Interface mutations in a minibinder against a nucleotide modification associated domain-containing protein

Target sequence, possibly a single domain of the protein: MKINDAMKTYRLPNSTTPEDLECRWGKLLTFGDRVVIAGYFFNGPNKPCYFGAVYEFLGDDHTCEGTIGLRAASGVEFEDDGHAIAWAMQQ

Starting minibinder, 91 residues: GPPPGYRYSLEELRKVAEEAVALRRRKNPGIEVEAETTRESEDVVVVTLKARNKKSGKRKAHPFRFAVDDPQVVSKIRDDTKAYVYYMEQQ

Predicted starting complex, target first:
């Protein structure tokens, strides 16, 4: 999914902090130099409703107050948050 | 959930992690997974997940940190274990 489309559709900030992102999203995980999330987006009954997104640390501060920028996002294609996170971990 | 102010013991969280990996061994038999649960501080427990993808032979380990006073810590351990196993399935 293109970054600008993900920002608009999911209301994802282009840059933020892990602390801010965790307050707004249901599942967040720090993995290597990245912060990955799963989000919920209703896609109809009996359809996958989870997406994944990847943020990357932009500087040397990798704490919950460090600046992260959006790098990748999936479509609404996962049956649960675990698969969305696993997808994000691979990007 | 737990009463307000509850603090999980190391042994309680070790048991949660052991049950989480036992479930994943049954549900995702292509992944060998084990947990090593240790105390990092008064407030923080580390669950290190060590996994191998049986098909590829790839091995990885990752330390996941959890606050003992987090009312959602049990579900977070379960969720992170699931996500890590799904991630390892794709390695």
């Amino acid at each position: 999914m293109k970054i600008n489309d993900a920002m608009k559709t999911y209301r994802l900030p282009n840059s933020t902090t892990p602390e801010d992102l965790e307050c707004r999203w249901g599942k967040l995980l720090t993995f290597g130099d990245r912060v990955v999330i799963a989000g919920y987006f209703f896609n109809g009954p009996n359809k996958p409703c989870y997406f994944g997104a990847v943020y990357e640390f932009l500087g040397d501060d990798h704490t919950c107050e460090g600046t992260i920028g959006l790098r990748a996002a999936s479509g609404v294609e996962f049956e649960d948050d675990g698969h969305a996170i696993a997808w994000a971990m691979q990007q | 959930g737990p009463p307000p102010g509850y603090r999980y013991s190391l042994e309680e969280l070790r048991k949660v992690a052991e049950e989480a990996v036992a479930l994943r061994r049954r549900k995702n038999p292509g992944i060998e997974v084990e947990a090593e649960t240790t105390r990092e501080s008064e407030d923080v427990v580390v669950v290190t997940l060590k996994a191998r993808n049986k098909k590829s032979g790839k091995r990885k380990a990752h330390p996941f940190r959890f606050a003992v006073d987090d009312p959602q810590v049990v579900s977070k351990i379960r969720d992170d274990t699931k996500a890590y196993v799904y991630y390892m399935e794709q390695q």

The site on the target combined a helix and a neighboring strand. Target L29 and F31 on the strand, with I85, A86 and M89 on the helix, formed a hydrophobic surface next to G82 and H83. Around it lay the charged or polar target residues E22, K27, D80, D81 and Q90. The binder faced this site with its second helix and third strand.

All structures were modeled, and the effects on binding are computed estimates that have not been tested by experiment. Each variant was made from and compared with the current lead, initially the starting design. Mutations always refer to the binder.

Variant 1. K76R/Y87H changed two positions in the second helix. Binder K76 had only grazed target E22, whereas Y87 had rested against target F31, A86, M89 and Q90. The variant underperformed the starting design by a wide margin in silico, and no reliable bound arrangement emerged. The smaller, more polar histidine may have covered the hydrophobic surface poorly, but the effects of the two mutations could not be separated.

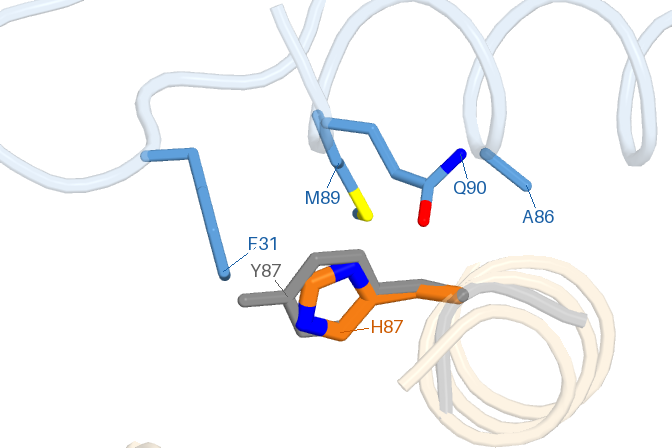
Y87H overlaid on the earlier design's pose, with the old side chain in gray, the new one in orange and target F31, A86, M89 and Q90 in blue. Each close-up shows one of several predicted models, with close polar atoms joined by dashes; a bond that most other predictions lack is treated as absent in the text.

Variant 2. A83P replaced a second-helix alanine that sat against target I85. Predicted affinity was far lower, and the binder could not be placed with confidence. Proline lacks the amide hydrogen needed for helical hydrogen bonding, so it probably distorted the helix in the middle of the binding face.

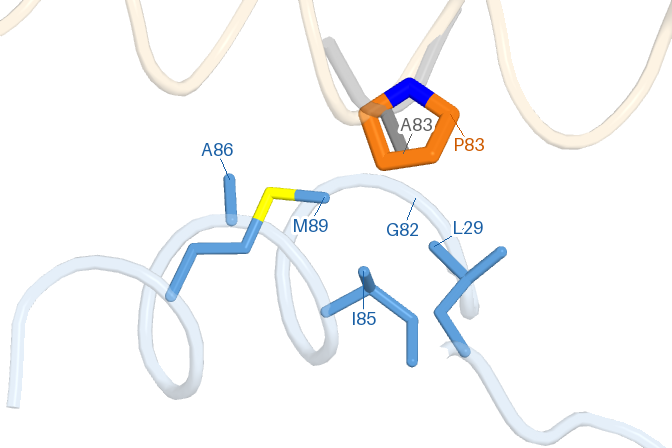
A83P with target L29, G82, I85, A86 and M89.

Variant 3. K76V exchanged the helical lysine at the fringe of target E22 for valine. In silico, this variant strongly underperformed, leaving its position on the target uncertain. So faint an original contact hardly explained the loss, although the low helix propensity of β-branched valine may have contributed.

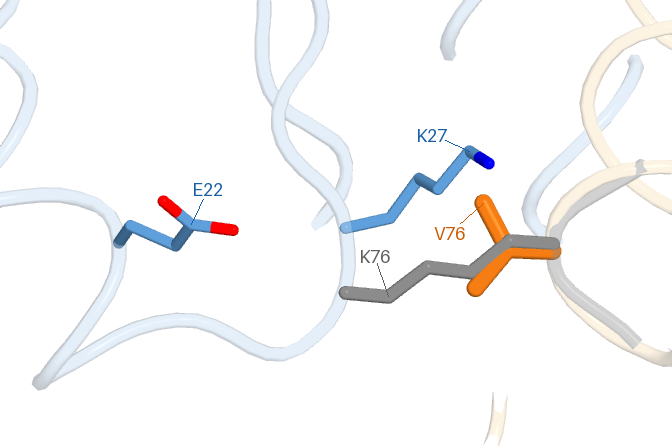
K76V overlaid on the earlier pose, with target E22 and K27.

Variant 4. D80L/Q90Y altered the second helix at binder D80, which brushed target L29, and binder Q90, which lay against target Q90 and hydrogen-bonded to it. The pair gave much lower predicted affinity and no dependable model of the complex. Both replacements added bulk and could have crowded the interface, but neither could be singled out.

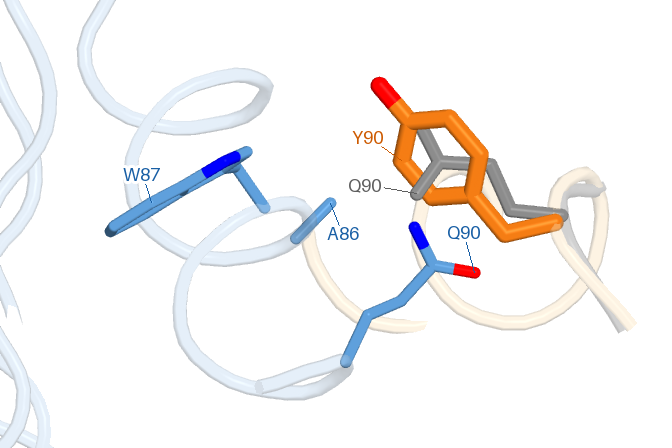
Q90Y overlaid on the earlier pose, with target A86, W87 and Q90.

Variant 5. Y86Q substituted glutamine for the second-helix tyrosine that covered target G82 and H83. It greatly underperformed the current lead in silico, and its binding geometry was unresolved. Glycine leaves the target backbone accessible to a flat ring, and a flexible, polar glutamine was probably a poor substitute for that surface.

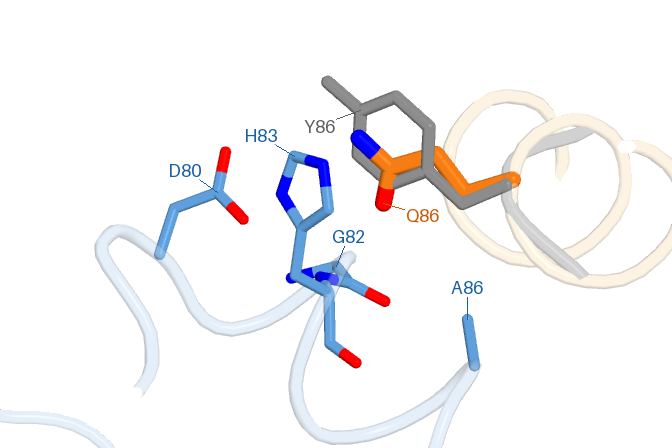
Y86Q overlaid on the earlier pose, with target D80, G82, H83 and A86.

Variant 6. F64I changed a third-strand residue in contact with target L29. Predicted affinity fell steeply, and the new contacts could not be assigned reliably. Because isoleucine is hydrophobic and well suited to strands, the result suggested a need for the reach or shape of phenylalanine, either at the interface or within the binder's own fold.

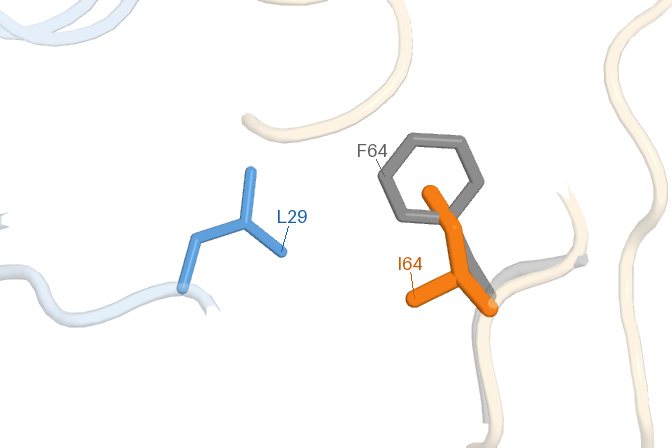
F64I overlaid on the earlier pose, with target L29.

Variant 7. D80R reversed the charge of the helical binder residue that lightly touched target L29. The variant underperformed severely in silico and had no well-defined docking position. A long, charged arginine was probably hard to accommodate beside the leucine, and target K27 may also have repelled it.

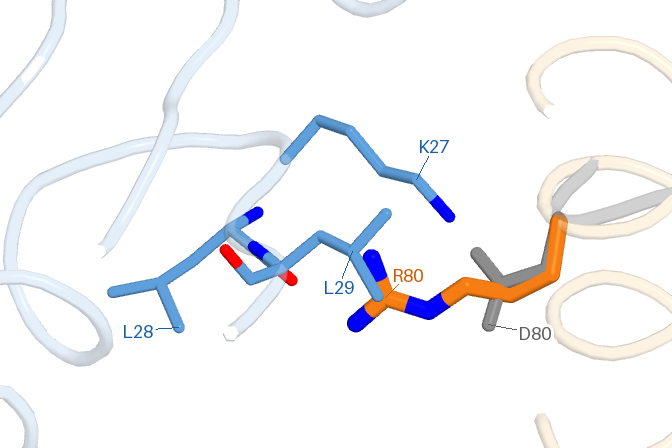
D80R overlaid on the earlier pose, with target K27, L28 and L29.

Variant 8. Y84A removed a second-helix ring that leaned on target F31. Predicted affinity was much lower, with no trustworthy placement of the binder. A methyl group presumably could not fill the space left by tyrosine, leaving target F31 less covered.

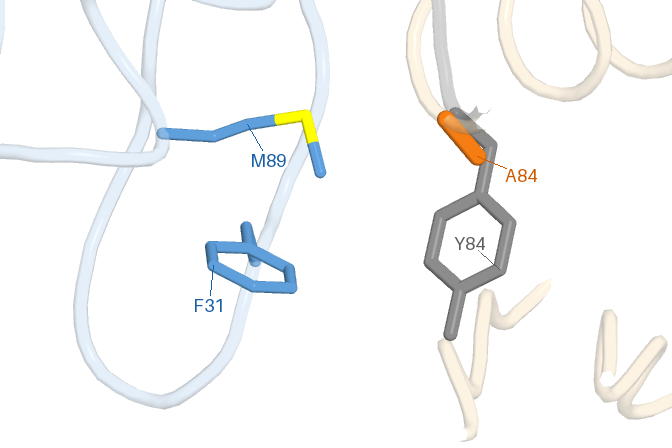
Y84A with target F31 and M89.

Variant 9. K82R/Y86M changed residues one helical turn apart. Binder K82 had formed a salt bridge with target D81, and Y86 had covered target G82 and H83. In silico, the combination underperformed heavily and yielded no convincing complex. Arginine preserved the charge, so loss of the ring was a plausible cause in view of variant 5, although neither mutation was tested alone.

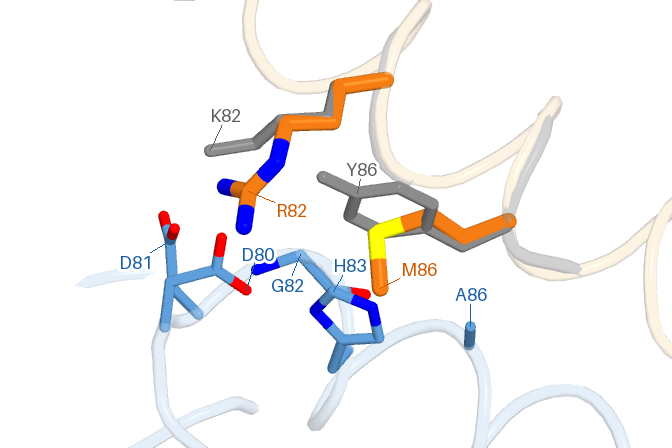
K82R/Y86M overlaid on the earlier pose, with target D80, D81, G82, H83 and A86.

Variant 10. K82P/A83Q replaced the lysine paired with target D81 and the adjacent alanine that met target I85. Predicted affinity dropped sharply, and the binding mode was left in doubt. Proline could have disrupted the second helix, and glutamine could have overfilled the alanine's space. Either might have sufficed.

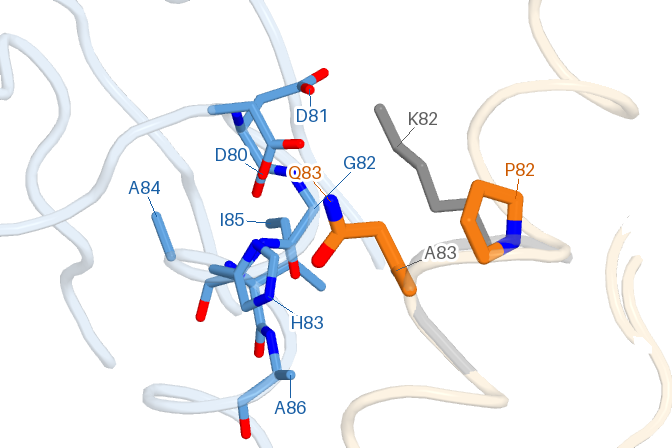
K82P/A83Q overlaid on the earlier pose, with target residues D80 through A86.

Variant 11. Q90L replaced the glutamine at the end of the second helix, which touched and hydrogen-bonded to target Q90. The variant outperformed the starting design by a large margin in silico and became the current lead. Binder L90 nestled against target A86 and Q90, while binder Q91 took over hydrogen bonding to target Q90. The likely benefit was added nonpolar packing with a polar interaction still in place.

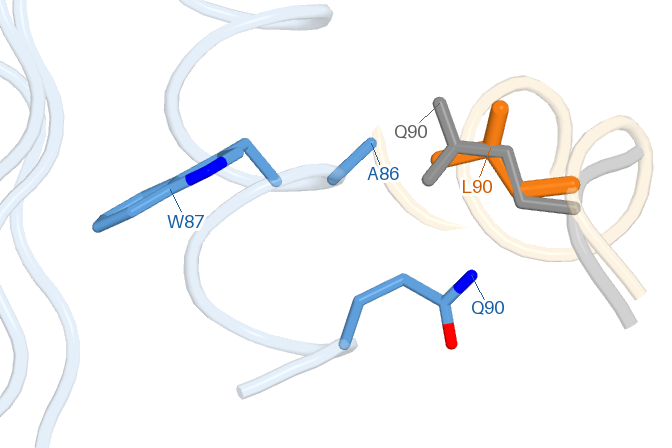
Q90L with target A86, W87 and Q90.

Variant 12. L23E/D79L changed one residue in each helix. Binder L23 had no persistent target contact, while D79 in the current lead formed a salt bridge with target K27 but lay near the negative target D81. Predicted affinity was higher, and both mutations were carried forward with Q90L. Binder L79 packed against target K27 and D81, and E23 still made no lasting contact. Binder A83 gained contact with target G82, while L90 lost contact with target A86. Trading charge repulsion for packing probably outweighed the lost salt bridge, though a contribution from L23E could not be excluded.

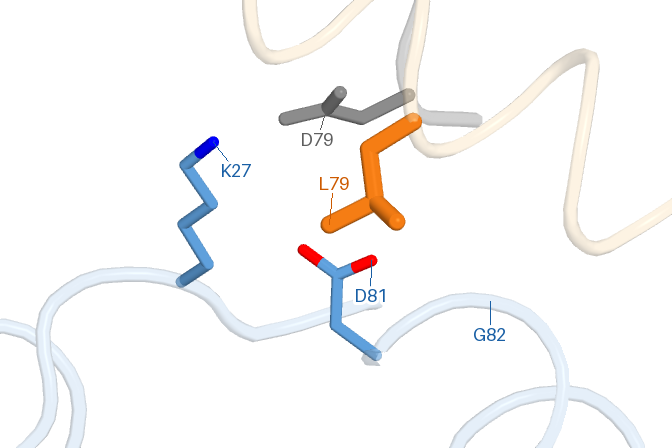
D79L with target K27, D81 and G82.

Variant 13. K82E reversed the charge of the helical lysine, which now formed salt bridges with target D80 and D81. This variant greatly underperformed the current lead in silico. Binder E82 lay near target D80, and the salt bridges were gone. Repulsion between carboxylates was the likely penalty.

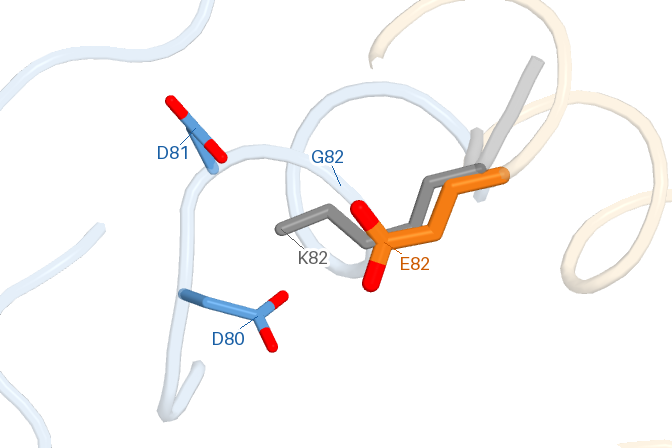
K82E with target D80, D81 and G82.

Variant 14. L79F put an aromatic ring in place of the helical leucine lying against target K27 and D81. Predicted affinity was essentially unchanged, and leucine was retained. Binder F79 kept those contacts and also reached target G82 and I85. Meanwhile, binder A83 lost contact with target G82, and L90 regained it with target A86. The larger ring appeared to redistribute packing without a net benefit.

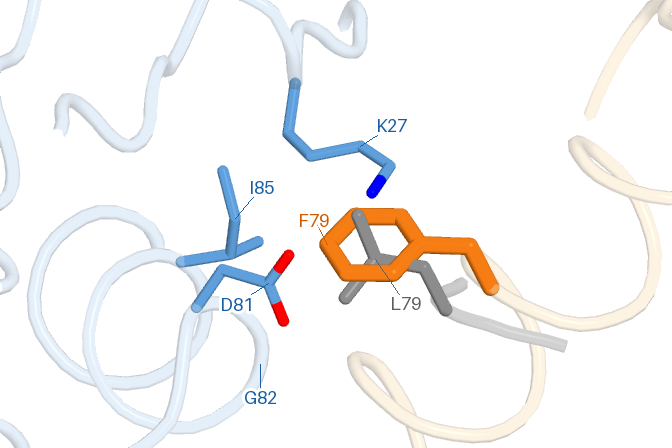
L79F with target K27, D81, G82 and I85.

Variant 15. L79M exchanged the same leucine, beside target K27 and D81, for methionine. The variant underperformed in silico and was not kept. Binder M79 contacted target D81 and I85 but no longer K27. Both leucine and phenylalanine had engaged that lysine, so the missing contact, perhaps with the cost of ordering a more flexible side chain, offered a likely explanation.

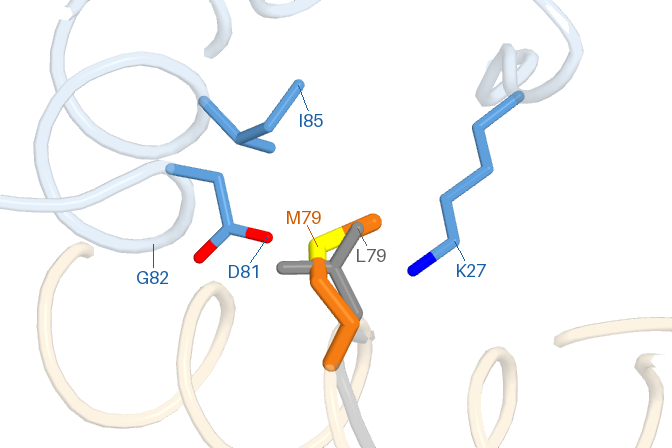
L79M with target K27, D81, G82 and I85.

Variant 16. D80A shortened the second-helix aspartate that skimmed target L29. Predicted affinity was higher, and the mutation joined the current lead. Binder A80 now packed against target L29, while F64 lost its contact with that residue. Binder S75 and K76 gained contact with target K27, and K82 with target G82. A small, uncharged side chain that favors helices probably let the surfaces settle closer together. This also fit the results with the larger arginine and leucine, although leucine had been tested only alongside Q90Y.

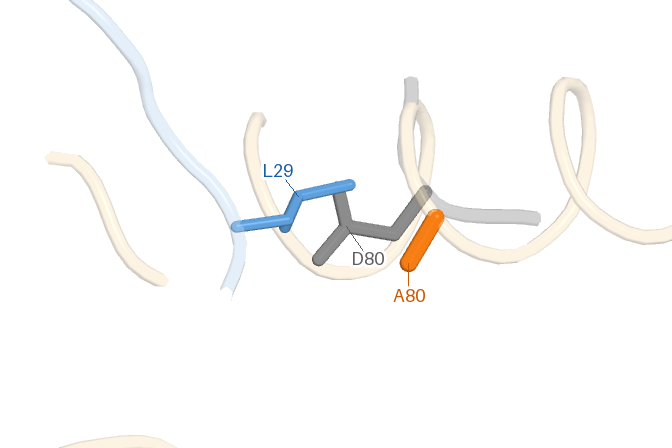
D80A with target L29.

Variant 17. K82I replaced the helical lysine that formed salt bridges with target D80 and D81 and rested on target G82. It performed about as well as the current lead in silico, and lysine was retained. Binder I82 made only glancing contact with target G82. The salt bridges thus seemed dispensable in this background, suggesting that K82E had suffered mainly from its added negative charge.

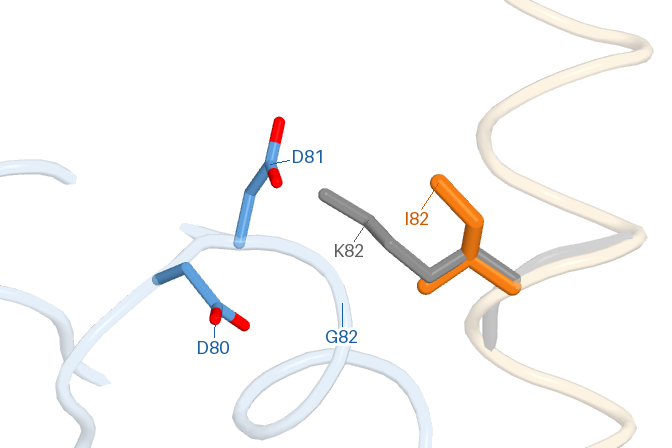
K82I with target D80, D81 and G82.

The best design overall was variant 16, which carried L23E/D79L/D80A/Q90L. Its predicted affinity was far higher than that of the starting design, and its interface was modeled with confidence.

Final sequence: GPPPGYRYSLEELRKVAEEAVAERRRKNPGIEVEAETTRESEDVVVVTLKARNKKSGKRKAHPFRFAVDDPQVVSKIRLATKAYVYYMELQ

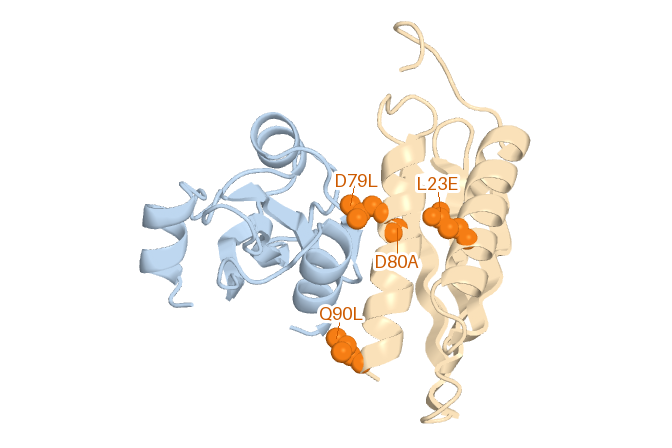
The final complex, with the target in pale blue, the binder in pale orange and the side chains that differ from the start as orange spheres.

Taken together, the predictions favored a helix presenting aromatic side chains around small central residues. Binder Y84 and Y87 covered target F31, with Y87 extending to target A86, M89 and Q90, and Y86 lay over target G82 and H83. From the strand, binder F64 met target F31 and M89 in the final model, and the unvaried H62 also touched F31. The results supported keeping rings at binder positions 64, 84 and 86, and less directly at 87. Alanine suited position 80, against target L29, and position 83, against target G82, I85 and M89, although only drastic alternatives were tried there.

At the rim, the predictions favored leucine or phenylalanine at binder position 79, beside target K27 and D81, and leucine at 90, with Q91 hydrogen-bonding to target Q90. They supported retaining binder K76, which ultimately formed a salt bridge with target E22, and accepted either lysine or isoleucine at 82. The features to avoid, by these estimates, were negative charge facing target D80 and D81, proline within the binding helix, bulky side chains at binder position 80, valine at 76 and methionine at 79.